# Fitting a Three-Helix Binder to a Greasy Groove with Acidic Edges

The target is a bacterial DUF1232 domain-containing protein, and the binder is a small protein of three helices. The chosen site poses a mixed chemical problem. Its middle is oily, lined with methionine, leucine, valine and proline, while its rim is crowded with glutamates and also carries an arginine. A good binder must bury greasy side chains in the middle and still satisfy charge at the edges.

Every structure and every outcome below is a computational prediction, not a measurement: each is likely, but none has been verified by experiment.

Target sequence: MFMIFGFKRRKHPLPKFPPAIAPMFRQLCEALPEENIDEYKKEVEAALAAVREEAANNDRINLPLAEKLAERCMHLLSIYPELSEDKRALAIGAIRYFVVEEDPMSESKFAAGFDDDVKVMNHVLEELGLEDQYIELY

Starting binder sequence: NLLKKIAKYIKEIKKLIREAKKATKGNKAYREYAKRFIKNFREAKREYLRKIKKYEEAGDYAKLREAERTLLWFAYVFIKLFKRLIREARKQ

This is the structural model for those sequences.
């Protein structure tokens, strides 16, 4: 039986899914009846462009990590039509988490980094059987 | 001030709820999503406002700040979810 947050047996330990975001990640996983893949691609590109612009003024921004996250979002979008309904929900959740830029701490979102985004993405990649695409945290 | 931002976002969500009900009228699938989003937002709002009151009364300012930040984040995410729901419902 598949459950959203890691009931599958794992060959290697994953970083713990951030418990503070789990209820909201469930909401992000509510895929609409028809999702516009091209619109999501543009949103991912826009999110990465915003990170690049901020990185020009803030050397604490982990741009390489954001680029890896964006690349994984694009991969999920490329295979989206082939995914089962429950796996589509997870993919959308990870993509939405990446493109939603508001952080309650606002000034620290970019400085706090993308660690939570990576934890969410890696969890989704594991659930989809894509462990070879895991993003390593430094 | 986090509480001021929270109030601003909740006010925006109230507007978006009205728009979502209108945009999903006559579309059973999208109306069901709107009802679920509204229910989930109200439950999250109730829970975190209760936590904020609890920690404020206890003087636990670290947990108070964390609860305020979490509610602000939930509100922002719901704004994005409602806007997407409305946009997609209008395409139908």

Binder helices 2 and 3 make most of the starting contacts. Helix 2 faces the target loop around Glu30 to Pro33, and helix 3 runs across the oily middle, near Met24, Leu28 and Val100. Each step below alters the current lead, and an edit is kept only if the computed result ranks higher. Try to guess each outcome before reading on.

## Step 1: Asn40Ser

Binder Asn40, on helix 2, packs on target Gln27 and hydrogen-bonds to it. The edit puts a smaller polar residue there.

The modelled interaction gets weaker, so Asn40 stays. Ser40 keeps the hydrogen bond to Gln27 but loses the packing, probably because its side chain is shorter.

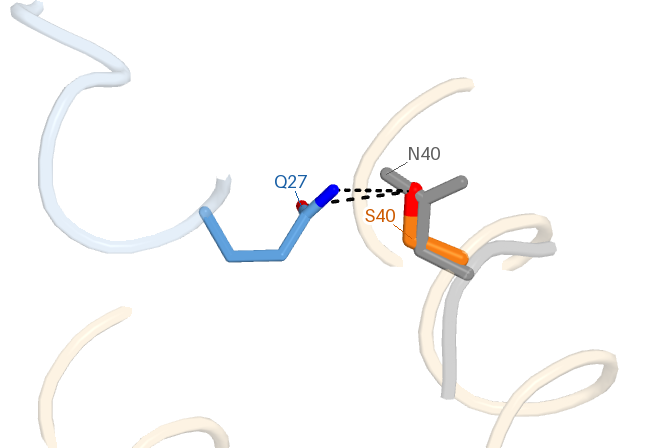
Asn40Ser beside target Gln27, with the old side chain in gray, the new one in orange and the target in blue. Only one of the repeated predictions is pictured each time, with dashes for its possible hydrogen bonds; the text goes by what most predictions agree on, which may be fewer bonds.

## Step 2: Arg69Lys with Leu81Ala

Both edits are on helix 3. Binder Arg69 only grazes target Met105, while Leu81 packs on Gln27 and Arg96.

The calculation sees almost no difference, and the current lead is unchanged. Lys69 has no lasting contact and Ala81 merely brushes Gln27. Elsewhere, binder Arg84 swaps its salt bridge with target Glu43 for one with Glu35, and binder Tyr48 gains a hydrogen bond to the backbone of Ala20. These gains may offset the lost packing.

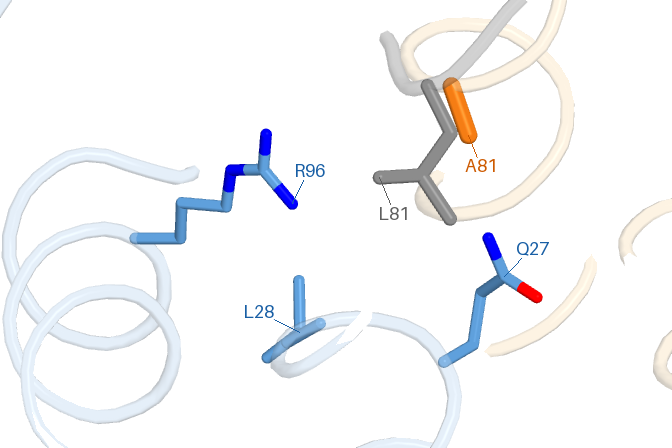
Leu81Ala, shown with target Gln27, Leu28 and Arg96.

## Step 3: Arg36Leu

Binder Arg36, on helix 2, packs on target Glu30 and forms a salt bridge with it. The edit replaces the charge with an oily side chain.

This is strongly disfavored by the calculation, and Arg36 is retained. The model gives no trustworthy placement for Leu36, so its contacts can't be read. Still, leucine cannot pair with a glutamate's charge, which is a likely part of the problem.

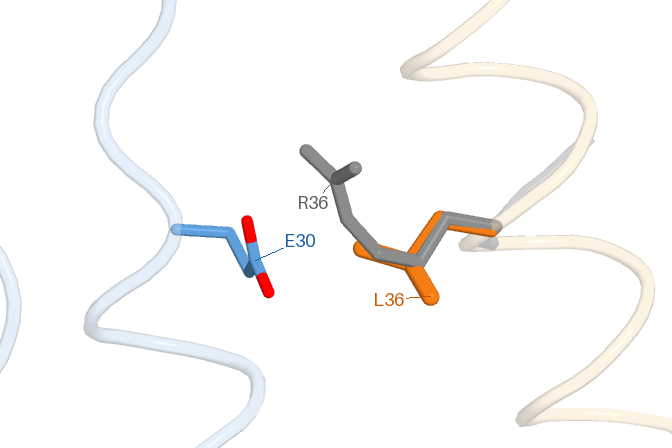
Arg36Leu near target Glu30, with the variant laid onto the earlier design's pose.

## Step 4: Asn40Arg

Position 40 returns, with Asn40 still packing on and hydrogen-bonding to target Gln27. This time the edit brings in a long, positively charged side chain.

The design ranks far lower, and the current lead stands. No reliable pose emerges, so the contacts explain little. Arginine's much greater size may be hard to fit here.

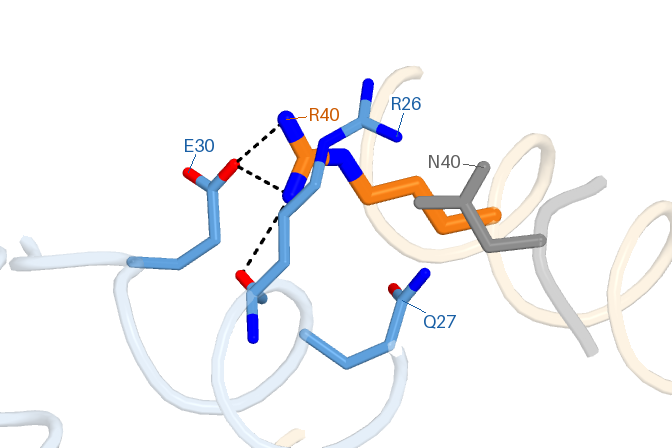
Asn40Arg, with target Arg26, Gln27 and Glu30 drawn.

## Step 5: Asn40Gln

Glutamine has the same amide group as asparagine on a side chain one carbon longer. The contacts at stake are again the packing and hydrogen bond with target Gln27.

Even so, the modelled interface deteriorates sharply, and Asn40 remains. Again the model cannot place the variant with confidence. With serine too small to keep the packing and two longer residues faring worse still, the position may be sensitive to size.

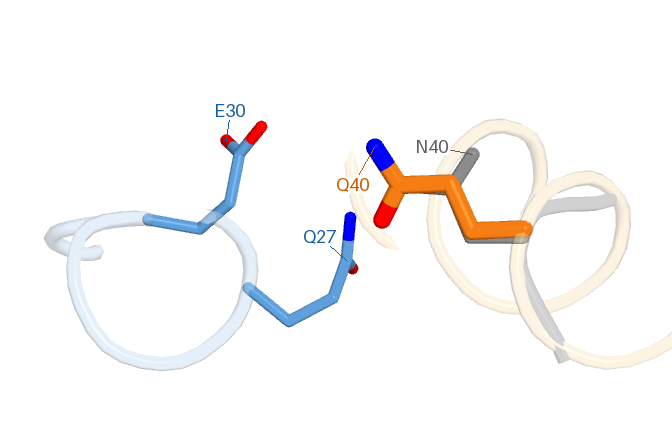
Asn40Gln near target Gln27 and Glu30, with the variant laid onto the earlier design's pose.

## Step 6: Phe78Leu

Binder Phe78, on helix 3, packs on target Met24 and Gln27. The edit keeps the site oily but removes the aromatic ring.

It is predicted to diminish binding, and the current lead keeps Phe78. Leu78 still packs on Gln27 but no longer on Met24. New contacts from neighboring Trp73 to Val100 and from Phe74 to Gln27 don't appear to compensate. The smaller side chain probably fills less of the space beside Met24.

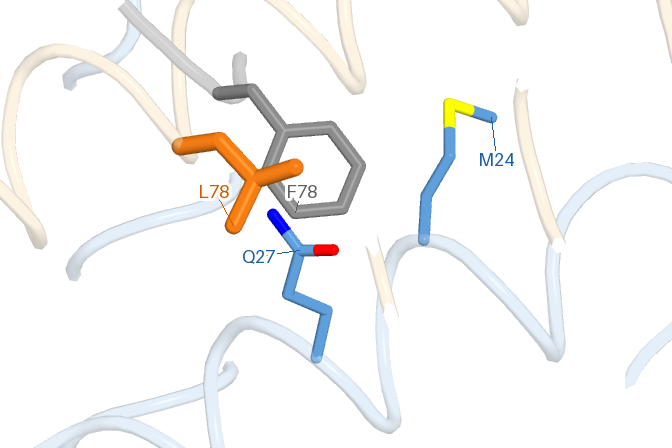
Phe78Leu, shown against target Met24 and Gln27.

## Step 7: Tyr30Ala

Binder Tyr30, on helix 2, packs on target Pro33. The edit cuts the side chain back to a single methyl group.

The variant ranks lower, and Tyr30 stays. Its pose is too uncertain for contacts to be read, but alanine has no ring to lay against a proline, so lost packing is a reasonable guess.

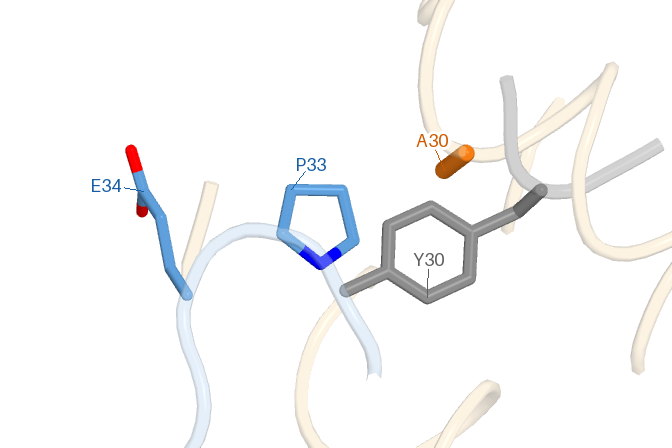
Tyr30Ala, with target Pro33 and Glu34 drawn.

## Step 8: Arg84Asn with Glu88Asp

These two edits sit one turn apart on helix 3. Binder Arg84 packs on target Leu32 and Tyr40 and forms a salt bridge with Glu43, though it also lies near the like-charged Arg96. Binder Glu88 packs on Leu32, close to the like-charged Glu39.

The modelled interaction weakens, and neither edit is kept. Asn84 holds no steady contact, while Asp88 loses Leu32 and remains near Glu39. Losing the positive charge opposite Glu43 is a likely cost, but the pair cannot be separated.

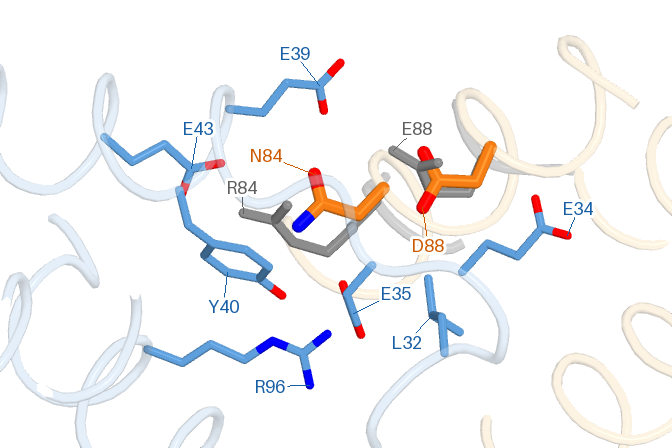
Arg84Asn and Glu88Asp among target Leu32, Glu34, Glu35, Glu39, Tyr40, Glu43 and Arg96.

## Step 9: Phe37His with Val77Phe

Binder Phe37, on helix 2, packs on target Glu30. Binder Val77, on helix 3, packs on Met24 and Leu28. One edit makes a ring more polar; the other puts a bulky ring in place of a small side chain.

The pair is heavily disfavored by the calculation, so both original residues remain. Without a dependable pose, the contacts can't say which edit is to blame. Crowding by Phe77 is possible, but unproven.

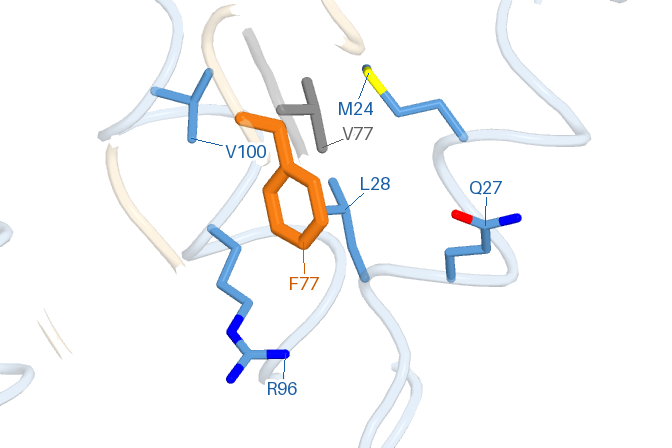
Val77Phe, shown with target Met24, Gln27, Leu28, Arg96 and Val100.

## Step 10: Tyr33Phe with Phe74Leu

Binder Tyr33, on helix 2, packs on target Ala31, Leu32 and Pro33 and hydrogen-bonds to the backbone of Ala31. Binder Phe74, on helix 3, packs on Met24.

The predicted ranking is essentially level, so the current lead is not replaced. The binder shifts on the target. Phe33 packs on Gln27 and Leu32, and its backbone hydrogen-bonds to Gln27; Leu74 reaches Ile21, Met24 and Phe25. Phenylalanine has no hydroxyl with which to restore the Ala31 bond, but the new contacts may balance that loss.

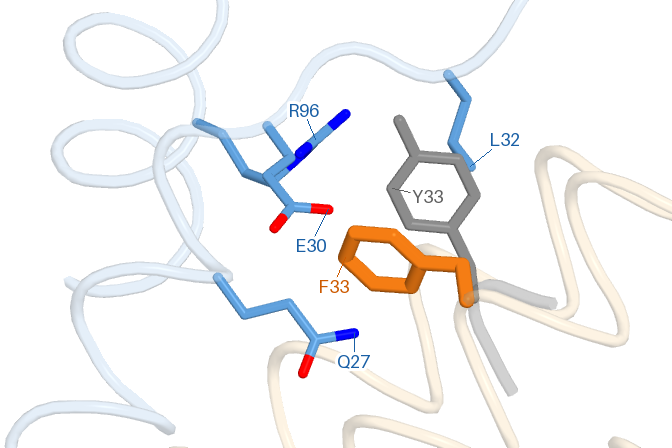
Tyr33Phe near target Gln27, Glu30, Leu32 and Arg96, with the old binder laid onto the new pose.

## Step 11: Leu2Tyr with Phe74Leu

Binder Leu2, on helix 1, has no steady target contact. Phe74 again starts out packed on target Met24, and again becomes leucine.

The modelled interface improves, and both edits carry forward into a new current lead. Tyr2 just grazes Met105, while Leu74 packs on Pro23 and Met24. Nearby, binder Phe37 and Leu85 gain contact with Leu32, and Tyr76 with Pro104. More oily contact overall is a fair explanation, but the gain belongs to the pair, not to either edit alone.

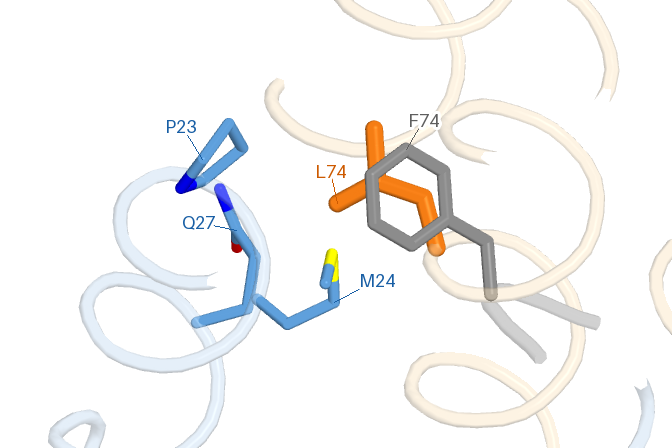
Phe74Leu, with target Pro23, Met24 and Gln27 drawn.

## Step 12: Arg69Met

In the current lead, binder Arg69 on helix 3 packs on target Met105. The edit swaps its charge for a flexible, oily side chain.

The calculation barely registers the change, and Arg69 remains. Met69 makes no lasting contact, which suggests that the packing on Met105 from this position adds little to the prediction.

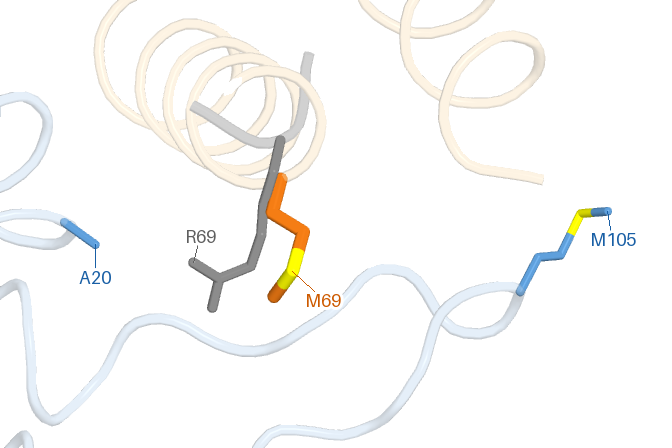
Arg69Met, shown with target Ala20 and Met105.

## Step 13: Arg69Met with Tyr76Lys

The same Arg69 edit now comes with a second one on helix 3. Binder Tyr76 packs on target Val100, Glu102 and Pro104, and lysine replaces its ring with a charged chain.

The combination ranks far lower, and the current lead is unchanged. No pose is reliable enough to interpret. Arg69Met alone makes little difference, so suspicion falls on position 76, though this pair cannot settle it.

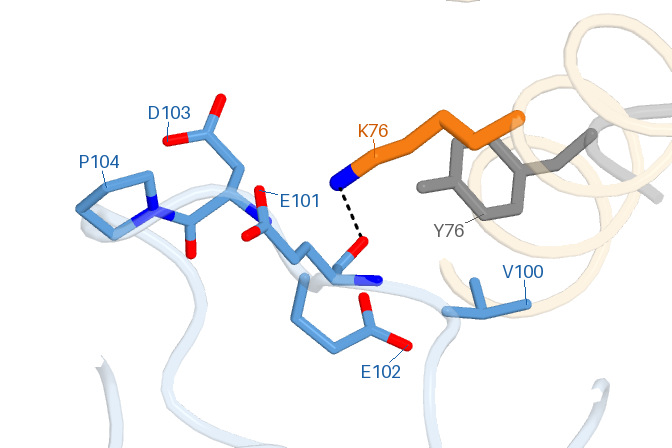
Tyr76Lys from the double edit, with target Val100, Glu101, Glu102, Asp103 and Pro104.

## Step 14: Tyr76Lys

Here the lysine is tried alone, against the same Tyr76 contacts with target Val100, Glu102 and Pro104.

The modelled interaction again becomes much weaker, and Tyr76 stays. Lys76 still packs on Glu102 but loses Val100 and Pro104, and neighboring binder residues Arg69, Leu72 and Trp73 lose contacts with Met105 or Pro104. A positive charge near acidic residues does not seem to make up for the lost aromatic packing.

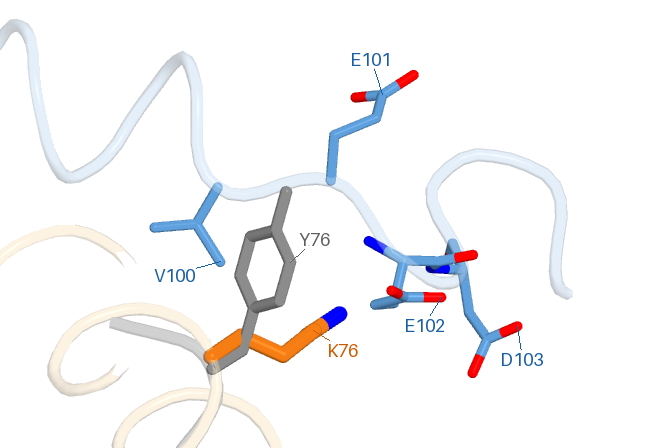
Tyr76Lys near target Val100, Glu101, Glu102 and Asp103, with the old binder laid onto the new pose.

## Step 15: Tyr76Asp with Val77Leu

Binder Tyr76 has the contacts just described, and its neighbor Val77 packs on target Met24 and Leu28. The edits introduce a negative charge at 76 and a slightly larger oily residue at 77.

This pair is predicted to diminish binding severely, and neither edit is kept. The pose is untrustworthy. Aspartate would put negative charge near target Glu102, a plausible source of repulsion, but the share due to Val77Leu is unknown.

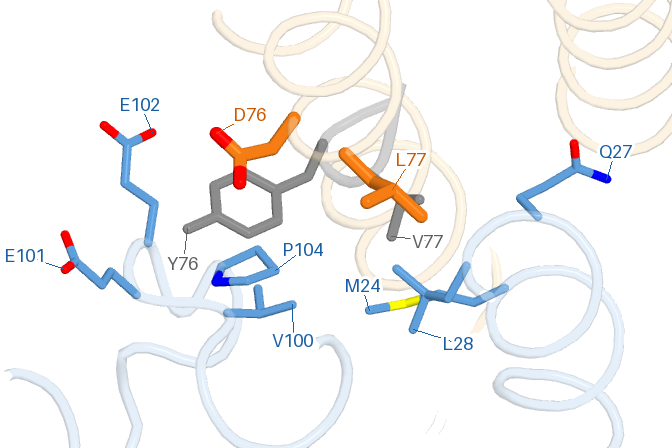
Tyr76Asp and Val77Leu with target Met24, Gln27, Leu28, Val100, Glu101, Glu102 and Pro104.

## Step 16: Lys80Tyr

Binder Lys80, on helix 3, has no steady target contact. The edit trades its charged chain for an aromatic ring with a hydroxyl.

It is predicted to boost binding by a large margin, and Tyr80 joins the current lead. The new residue packs on target Arg96, Val99 and Val100 and hydrogen-bonds to Glu43. Tyrosine probably suits this spot because it offers both an oily ring and a polar group.

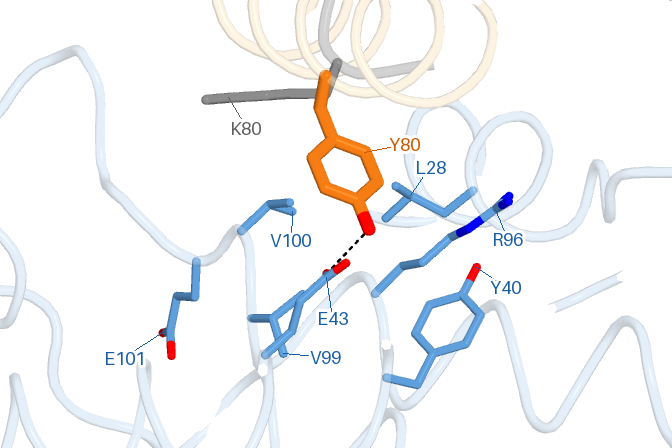
Lys80Tyr among target Leu28, Tyr40, Glu43, Arg96, Val99, Val100 and Glu101.

## Step 17: Tyr80Arg

Tyr80 now has the packing and the Glu43 hydrogen bond just gained. The edit restores a positive charge, this time as arginine.

The variant falls far down the ranking, and Tyr80 stays. Arg80 only brushes target Val99, Val100 and Glu101, and binder Arg87 loses its salt bridge with Glu43. Arginine lacks the aromatic ring and adds positive charge near Arg96, either of which may contribute.

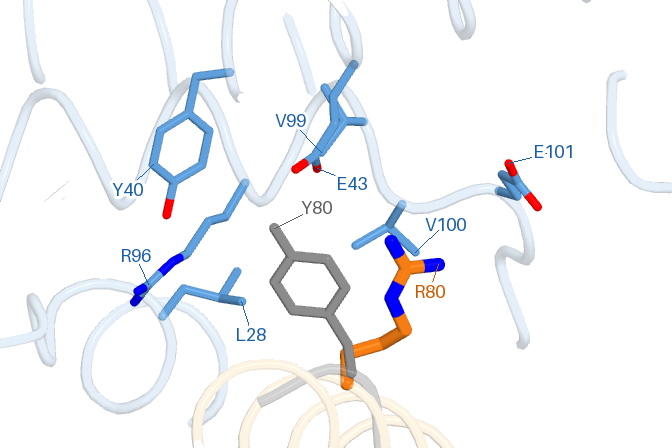
Tyr80Arg, with target Leu28, Tyr40, Glu43, Arg96, Val99, Val100 and Glu101.

## Step 18: Leu74Phe with Tyr80Lys

This pair returns two helix 3 positions to their starting residues. Binder Leu74 packs on target Pro23 and Met24, and Tyr80 has its contacts with Glu43, Arg96, Val99 and Val100.

The modelled interface deteriorates greatly, so Leu74 and Tyr80 are retained. Phe74 still packs on Pro23 and Met24, but Lys80 holds nothing steadily. The loss of Tyr80's contacts is the likelier cause, although the two edits are not tested apart here.

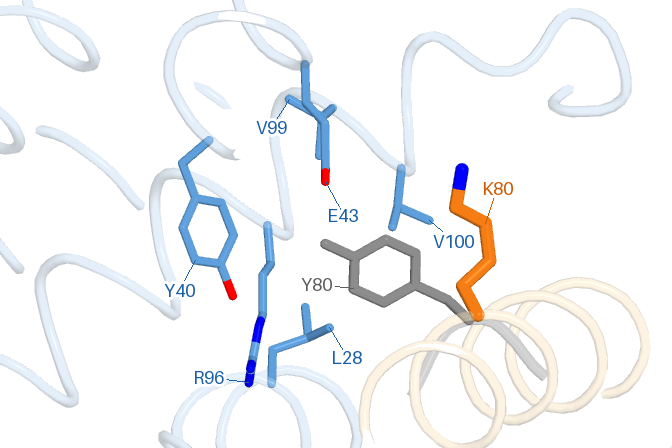
Tyr80Lys, shown with target Leu28, Tyr40, Glu43, Arg96, Val99 and Val100.

## Step 19: Tyr33Arg

In the current lead, binder Tyr33 on helix 2 packs on target Leu32 and Pro33. The edit replaces the ring with a long, positively charged side chain.

The design ranks higher, and Arg33 is carried forward. It packs on Pro33 and hydrogen-bonds to the backbone of Ala31, while binder Ala29 and Leu85 gain contacts with Pro33 and Leu32. Arginine's length and polarity probably help it serve this loop.

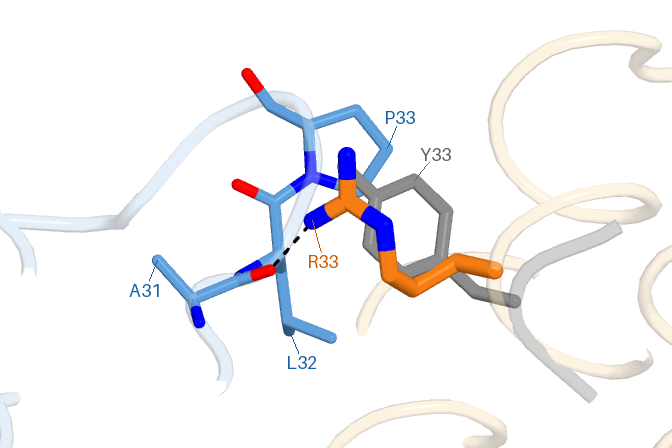
Tyr33Arg, with target Ala31, Leu32 and Pro33 drawn.

## The best design

The last current lead is the best design overall, and it ranks far above the start in the calculation. It carries four edits: Leu2Tyr, Tyr33Arg, Phe74Leu and Lys80Tyr.

Final binder sequence: NYLKKIAKYIKEIKKLIREAKKATKGNKAYRERAKRFIKNFREAKREYLRKIKKYEEAGDYAKLREAERTLLWLAYVFIYLFKRLIREARKQ

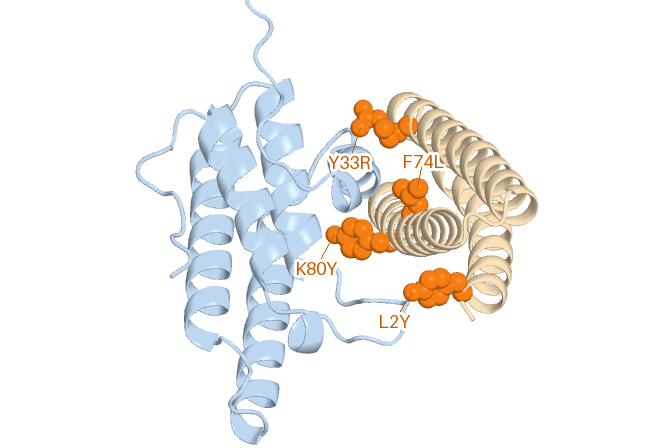
The whole final complex, with the target in pale blue, the binder in pale orange and the four changed side chains as orange spheres.

## What this target wants from a binder

The predictions favor a helix 3 that is oily and aromatic where it crosses the middle of the site. Position 76 needs a ring against target Val100 and Pro104: lysine alone is costly there, and aspartate fails in a pair. Position 80 favors tyrosine, which combines packing on Arg96 and Val100 with a hydrogen bond to Glu43; arginine does badly, and so does lysine when it returns alongside another edit. Phenylalanine at 78 is preferred to leucine. Leucine at 74 is part of the best design, but its own contribution is never isolated. Valine at 77 is best left alone, since both replacements fail, though each is tested with a second edit.

On helix 2, the predictions favor charge and a close fit. Arg36 should stay to pair with Glu30, Tyr30 should keep its ring against Pro33, and Asn40 beats smaller and larger polar replacements beside Gln27. Arginine at 33 suits the loop at Ala31 and Pro33.

Around the acidic rim, positive side chains help where they meet a glutamate. Arg84 probably earns its place opposite Glu43, though it is tested only together with Glu88. Positive charge is no cure-all, as positions 76 and 80 show.

Some places look forgiving. Arg69 can become methionine with little predicted effect, and trimming Leu81 seems tolerated when paired with an edit at 69. What to avoid is swapping a well-packed ring for a charged chain at 76 or 80, removing the charge that answers Glu30, or resizing the residue beside Gln27.